The binder covers a largely hydrophobic surface on a DUF2071 domain-containing protein from Micrococcales. Two neighboring phenylalanines and a helical stretch rich in leucine and alanine form much of this surface, joined by a tryptophan on a strand and several loops.

Target sequence: MDQRWTDAVFLHWRIPAVAAAAFMPPGVVPDEFDGSAWVGLIGFRMQQAGIGRGPAVPFFGDFNEINVRLYSREPDGTRGVVFLSLDADRLAVVLAARAAGIPYVWSHAHFRRGGPGDPSTGYSVRRFQHGATSDFAVVPVLDDIAADPLSIHLTARFGLHSRFRGRTLYIPNTHTAWPLYRAELTVLEDGLISAAGLEVSGPPESVLYSPGVRTQFGRPRVLGA

The binder is a 63-residue minibinder with two helices.

Starting sequence: RLTEREEEELRLARREFDEFARSFVDFLERNSGEDAREERRFALRLFLAVRAEFRRFLRDWFR

Folding the sequences together gives this model.
Amino acid sequence: MDQRWTDAVFLHWRIPAVAAAAFMPPGVVPDEFDGSAWVGLIGFRMQQAGIGRGPAVPFFGDFNEINVRLYSREPDGTRGVVFLSLDADRLAVVLAARAAGIPYVWSHAHFRRGGPGDPSTGYSVRRFQHGATSDFAVVPVLDDIAADPLSIHLTARFGLHSRFRGRTLYIPNTHTAWPLYRAELTVLEDGLISAAGLEVSGPPESVLYSPGVRTQFGRPRVLGA
Amino acid sequence: RLTEREEEELRLARREFDEFARSFVDFLERNSGEDAREERRFALRLFLAVRAEFRRFLRDWFR
């Protein structure tokens, strides 16, 4: 199954490793960088979603996603992400992913871009029934390519760790390295990080934009099998 | 009791599930040949899983 993730905005904060450890499924630990664990708030557009291997299947269509994620590492050095929540505006996607143990949440999830000559890129979320909200936007700095070790640590992630039926799975998500640019934060009012059970203070330390990548999900692997 | 807004949200959820169900049937019809048997089996498992999750979603909605 081929997917494209486009117009990605990455916001990251430091958190204590012990706070991140509380969310790790058995078999993984927080993947620290520079003496800290990290929490991400990420928005992107999902395009050409399908099911199974090979060509896209018309069950899913395009949607917007905003997620809160942590970073994980297996004893053998395998790196992944641990999602705390993924908000999406297509219920069928939410239900399918939840059946696989992935914490999707059905929401009004919107992408916005500035008018002509305004390269602003942003996302907003309103969960149904009185749920949390989020609103954030950046202006990419398109002549400032981000290739530093922290940016790579936060974005060069090729699978997720999840708990399913009492086991920890690694689910590969193959893609090329993100083309990354630094970005200037222009809007941030977020309730998704606190709704996930974490607290951050001040502005994000890392603010990145990517025009996108093409991705594929692979066959799950059970840890310790 | 549901508010008018909550009733509208529920109608949206039911419409989205119905659209998924129609897409599933359309997929089976377009892929009826022997060479797509594995894809049809996967699609059926996916549909049943989504339907089960939708019934759970509805139960939680009315709490």

Every structure and effect on binding here is a model's prediction, presumably a reasonable guess, and none has been measured. Each design mutates the parent sequence, meaning the best binder so far, and is compared with it.

## Design 1: position 54

Problem: What does Phe54 to Tyr do in the binder's second helix?

Solution: Predicted affinity is about the same, and the mutation is not kept. Either ring rests against target Leu91 and Leu95, and the added hydroxyl finds no evident partner.

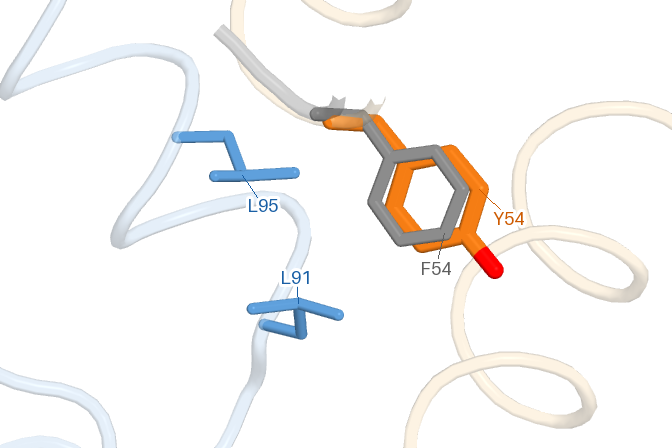
Phe54 to Tyr, with the old side chain in gray, the new in orange, and target Leu91 and Leu95 in blue. Here and below, any dashes link polar atoms that lie close in one sampled model; the text goes by what most predictions agree on, which may be fewer bonds.

## Design 2: positions 16 and 24

Problem: What happens with Glu16 to Gln and Phe24 to Tyr, both in the first helix?

Solution: The design is predicted to bind more tightly and becomes the parent sequence. Glu16 hydrogen-bonds to the backbone of target Leu91; Gln16 keeps that bond and adds others to target Trp106 and the Asp89 backbone. An amide can donate hydrogen bonds as well as accept them, which a carboxylate cannot. Tyr24 lies against target Phe59, as Phe24 does. The contacts point toward Gln16, but neither mutation is tested alone.

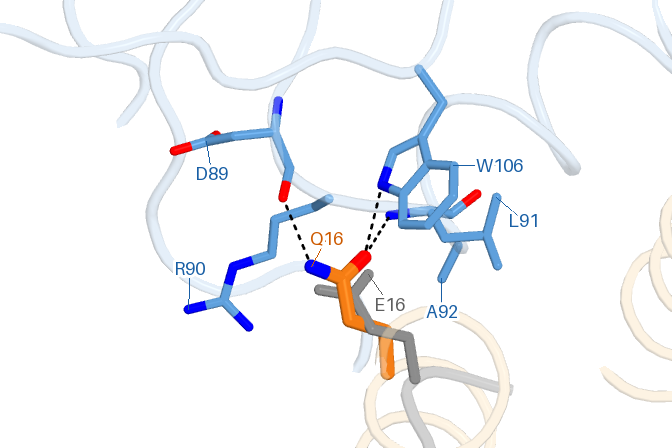
Glu16 to Gln, with target Asp89, Leu91 and Trp106.

## Design 3: position 49

Problem: How does Ala49 to Val fare in the second helix?

Solution: Computed binding goes up, and Val49 joins the parent sequence. Alanine has no steady target contact, while valine just grazes target Ala99. The binder's neighboring Val50 also gains contact with target Ala92. A snugger local fit is plausible, though such small changes explain the gain only loosely.

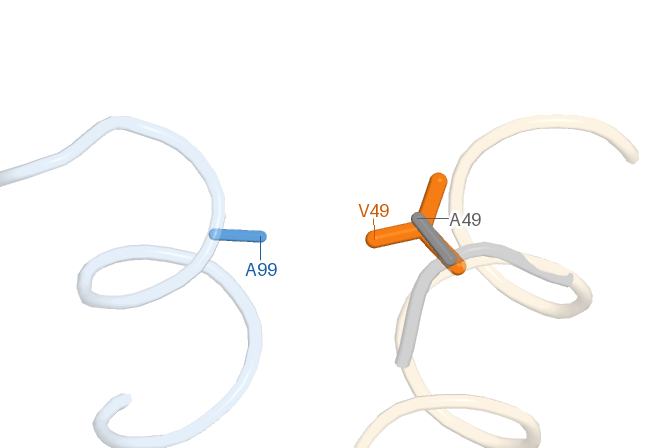
Ala49 to Val, beside target Ala99.

## Design 4: position 50

Problem: What about Val50 to Phe, one residue along?

Solution: Predicted affinity is far lower, so valine stays. Val50 fits against target Ala92, Leu95 and Ala96. Phenylalanine loses the Ala96 contact, and binder Phe27, Ala43 and Leu46 all leave target Phe59. The ring probably props the two surfaces apart.

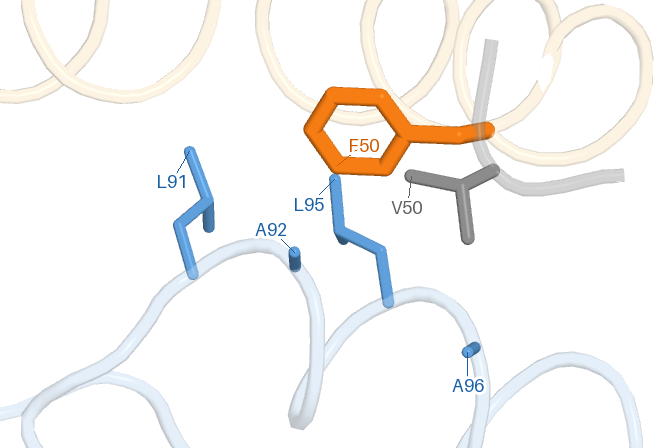
Val50 to Phe, with target Ala92, Leu95 and Ala96.

## Design 5: position 3

Problem: What follows from Thr3 to Ser, in the binder's opening loop?

Solution: Computed binding holds steady, and the parent sequence stands. Neither small polar side chain has a lasting contact with the target.

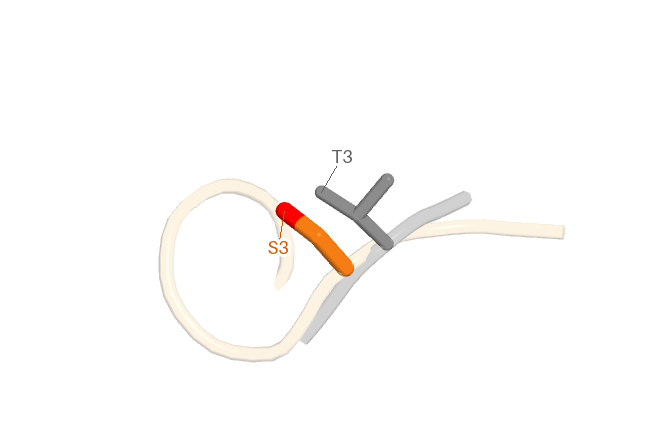
Thr3 to Ser, with no target residue close enough to draw.

## Design 6: positions 5 and 53

Problem: How does the binder respond to Arg5 to Glu in the first helix, with Glu53 to Gly in the second?

Solution: It is predicted to bind far more weakly, and neither mutation is kept. Position 5 trades a hydrogen bond to target His130 for a salt bridge with target Arg126. Glu53 lies along target Leu95 and Ala99, whereas glycine only brushes Leu95. The binder shifts, and its Phe27 leaves target Pro58 and Phe59. Glycine may cost both packing and helix stability, but this pair cannot separate the causes.

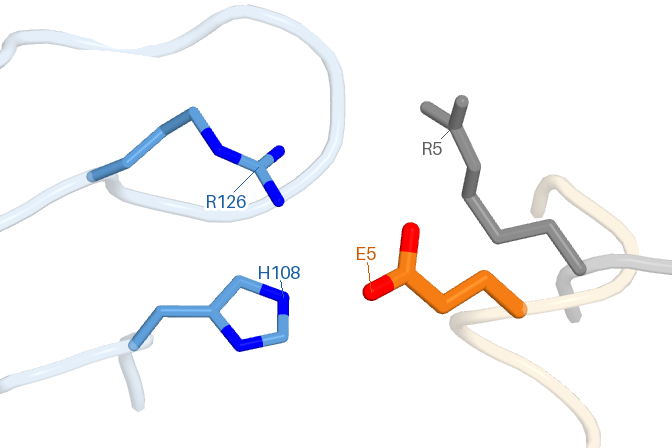
Arg5 to Glu near target His108 and Arg126, with the old binder laid onto the new pose.

## Design 7: position 5

Problem: What does Arg5 to Glu do alone?

Solution: Predicted affinity hardly moves, and Arg5 stays. The hydrogen bond to target His130 fades to a faint touch, so it seems dispensable. The previous loss therefore probably comes from Gly53, alone or in combination with Glu5.

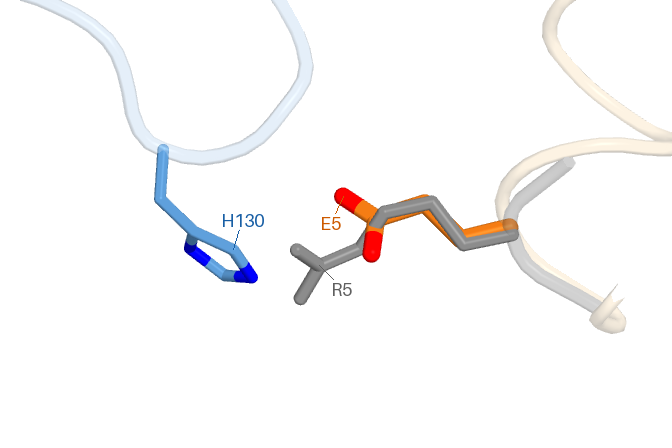
Arg5 to Glu, beside target His130.

## Design 8: positions 20 and 50

Problem: What comes of Phe20 to Met and Val50 to Leu, one in each helix?

Solution: Computed binding goes down sharply, and both are dropped. Met20 keeps target Phe59 and Ala92 but loses Phe60. Leu50 reaches target Phe59 and gives up Ala92. Binder Ser23 and Phe27 also lose target Phe59, and binder Leu46 loses target Phe60. Both replacements are hydrophobic, which suggests that shape matters here, though either could be responsible.

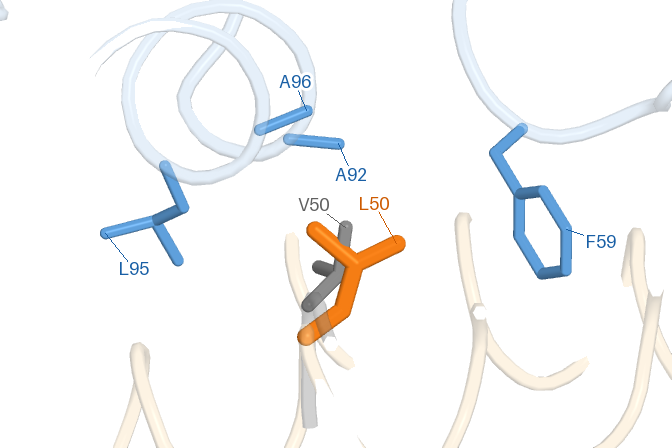
Val50 to Leu, with target Phe59, Ala92, Leu95 and Ala96.

## Design 9: positions 5 and 53

Problem: What if Arg5 to Glu comes with Glu53 to Met?

Solution: The design underperforms in silico and is set aside. Glu5 hydrogen-bonds to target His130, as arginine does. Met53 retains target Leu95 and Ala99 and adds Arg98, while binder Phe27 loses target Phe59. Since Glu5 alone is neutral, methionine is the likelier cause. Glutamate's charge may suit the area near target Arg98, but the contacts do not establish this.

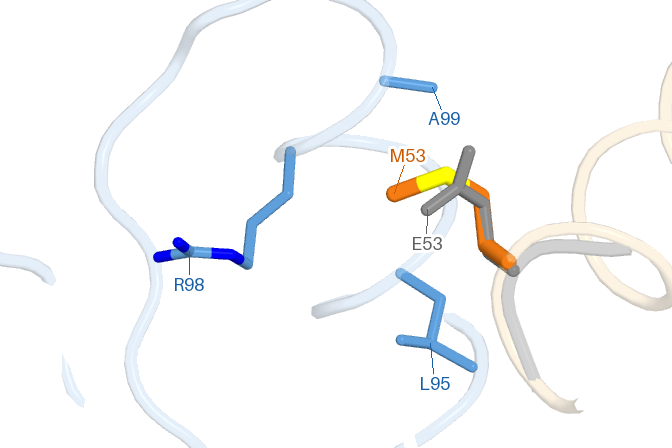
Glu53 to Met, with target Leu95, Arg98 and Ala99.

## Design 10: positions 16 and 31

Problem: How do Gln16 to Met and, in the loop between the helices, Asn31 to Gln fare together?

Solution: Predicted affinity is much lower, and the parent sequence stands. The binder cannot be placed reliably, so its new contacts are unknown. Asn31 only skims target Arg53, whereas Gln16 makes hydrogen bonds that methionine cannot reproduce. Their loss is the more plausible cause, although it is not isolated.

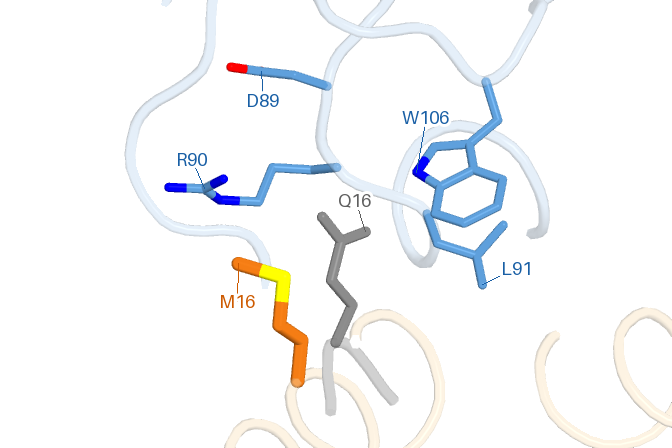
Gln16 to Met, laid onto the parent's pose near target Asp89, Leu91 and Trp106.

## Design 11: position 46

Problem: What is the effect of Leu46 to Ile in the second helix?

Solution: The two perform about equally in silico, so leucine stays. Leucine touches target Phe59 and Phe60, and isoleucine only Phe60. Binder Phe42 gains contact with target Ala56, which may compensate.

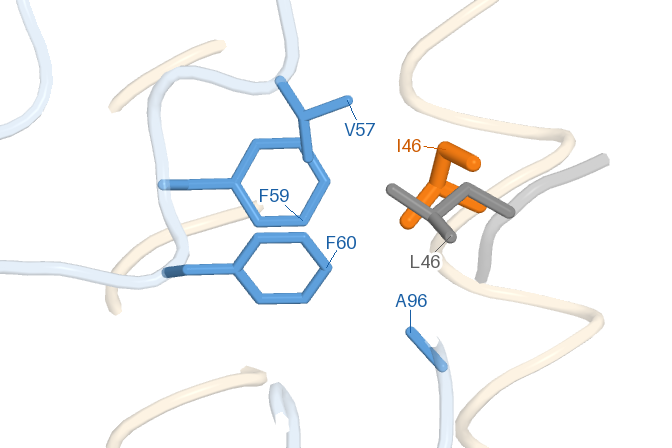
Leu46 to Ile, with target Phe59 and Phe60.

## Design 12: position 11

Problem: What does Arg11 to Ala do in the first helix?

Solution: Computed binding is essentially unchanged, and Arg11 is retained. Neither residue steadily touches the target, so the long, charged side chain appears to contribute little to the interface.

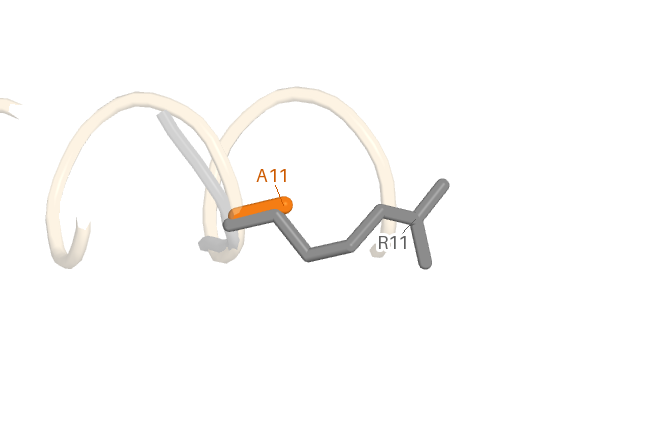
Arg11 to Ala, with no target residue near enough to show.

## Design 13: position 27

Problem: How does Phe27 to Tyr, late in the first helix, turn out?

Solution: This design is predicted to bind more weakly and is not kept. Phe27 sits against target Pro58 and Phe59. Tyrosine instead lies along target Pro55 through Pro58 and hydrogen-bonds to the Pro55 backbone. It loses target Phe59, as do binder Ser23 and Ala43. The new bond apparently does not repay the lost hydrophobic packing.

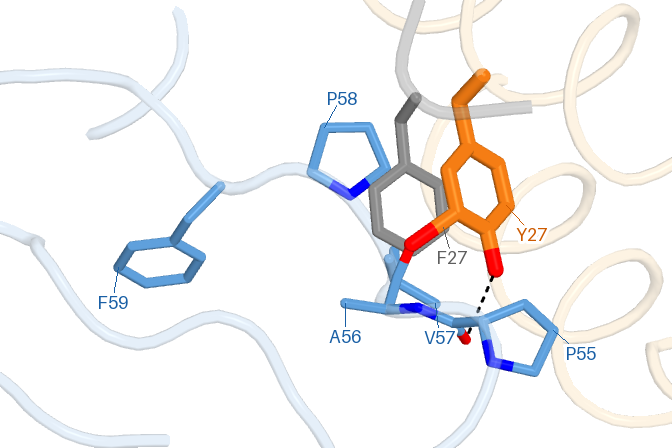
Phe27 to Tyr, with target Pro55 through Phe59.

## Design 14: positions 16 and 24

Problem: What results from Gln16 to Phe together with Tyr24 to Leu?

Solution: The design underperforms by a wide margin in silico and is discarded. No dependable pose emerges, so any explanation is tentative. Phenylalanine cannot supply glutamine's hydrogen bonds, and leucine removes an aromatic partner of target Phe59. Either could matter.

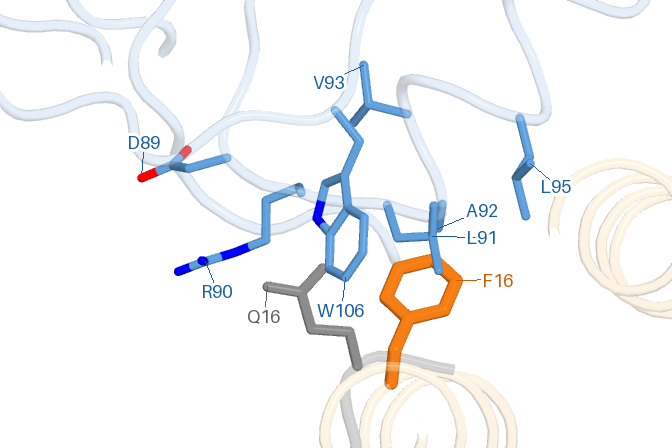
Gln16 to Phe, laid onto the parent's pose near target Asp89, Leu91 and Trp106.

## Design 15: positions 5 and 20

Problem: What happens with Arg5 to Gly and Phe20 to Val, both in the first helix?

Solution: Computed binding goes down steeply, and neither is kept. Gly5 loses the bond to target His130. Val20 retains target Ala92 but reaches neither Phe59 nor Phe60, and binder Phe27 and Ala43 also lose target Phe59. Because the His130 bond seems dispensable, the missing ring is the likelier cause, though glycine may also loosen the helix.

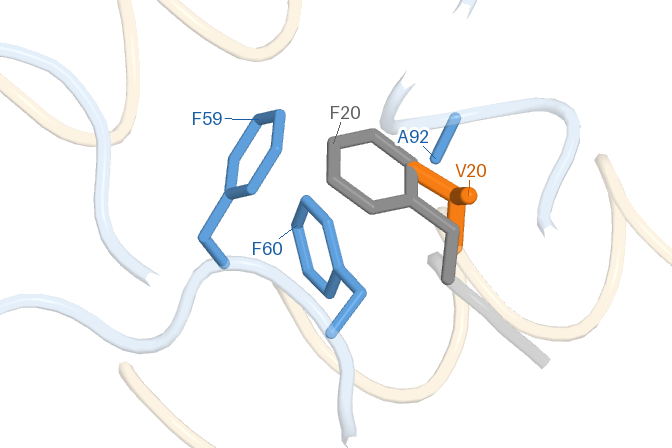
Phe20 to Val, with target Phe59, Phe60 and Ala92.

## What this target wants

Design 3 is the best overall. It carries Glu16 to Gln, Phe24 to Tyr and Ala49 to Val, and is predicted to bind far more tightly than the starting sequence, with a confidently modelled interface.

Final sequence: RLTEREEEELRLARRQFDEFARSYVDFLERNSGEDAREERRFALRLFLVVRAEFRRFLRDWFR

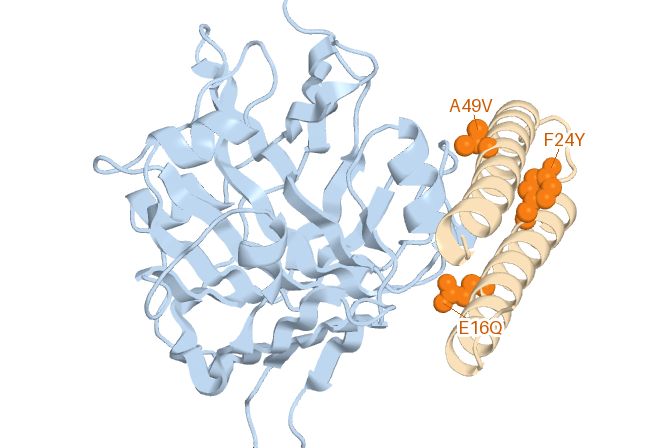
The final complex, with the target in pale blue, the binder in pale orange, and side chains that differ from the start as orange spheres.

The predictions favor a closely fitted hydrophobic face with a polar anchor. That anchor is an amide at binder position 16, bonding to target Trp106 and the backbone of Asp89 and Leu91. Around target Phe59 and Phe60, they favor phenylalanine at binder positions 20 and 27, an aromatic ring at 24, and leucine or isoleucine at 46. Along the target helix bearing Leu95, they favor compact valines at binder positions 49 and 50, glutamate at 53, and phenylalanine or tyrosine at 54. Binder Leu12, Phe57 and Trp61 cover target Trp106, although no mutation tests them.

The predictions disfavor extra bulk at 50, tyrosine at 27, and glycine or methionine at 53. On the evidence of paired mutations only, they also disfavor hydrophobic replacements at 16 and removing the ring at 20. Positions 3, 5 and 11 tolerate the single mutations tried. Every weaker design with a usable predicted pose loses the contact between binder Phe27 and target Phe59, which makes that contact worth preserving.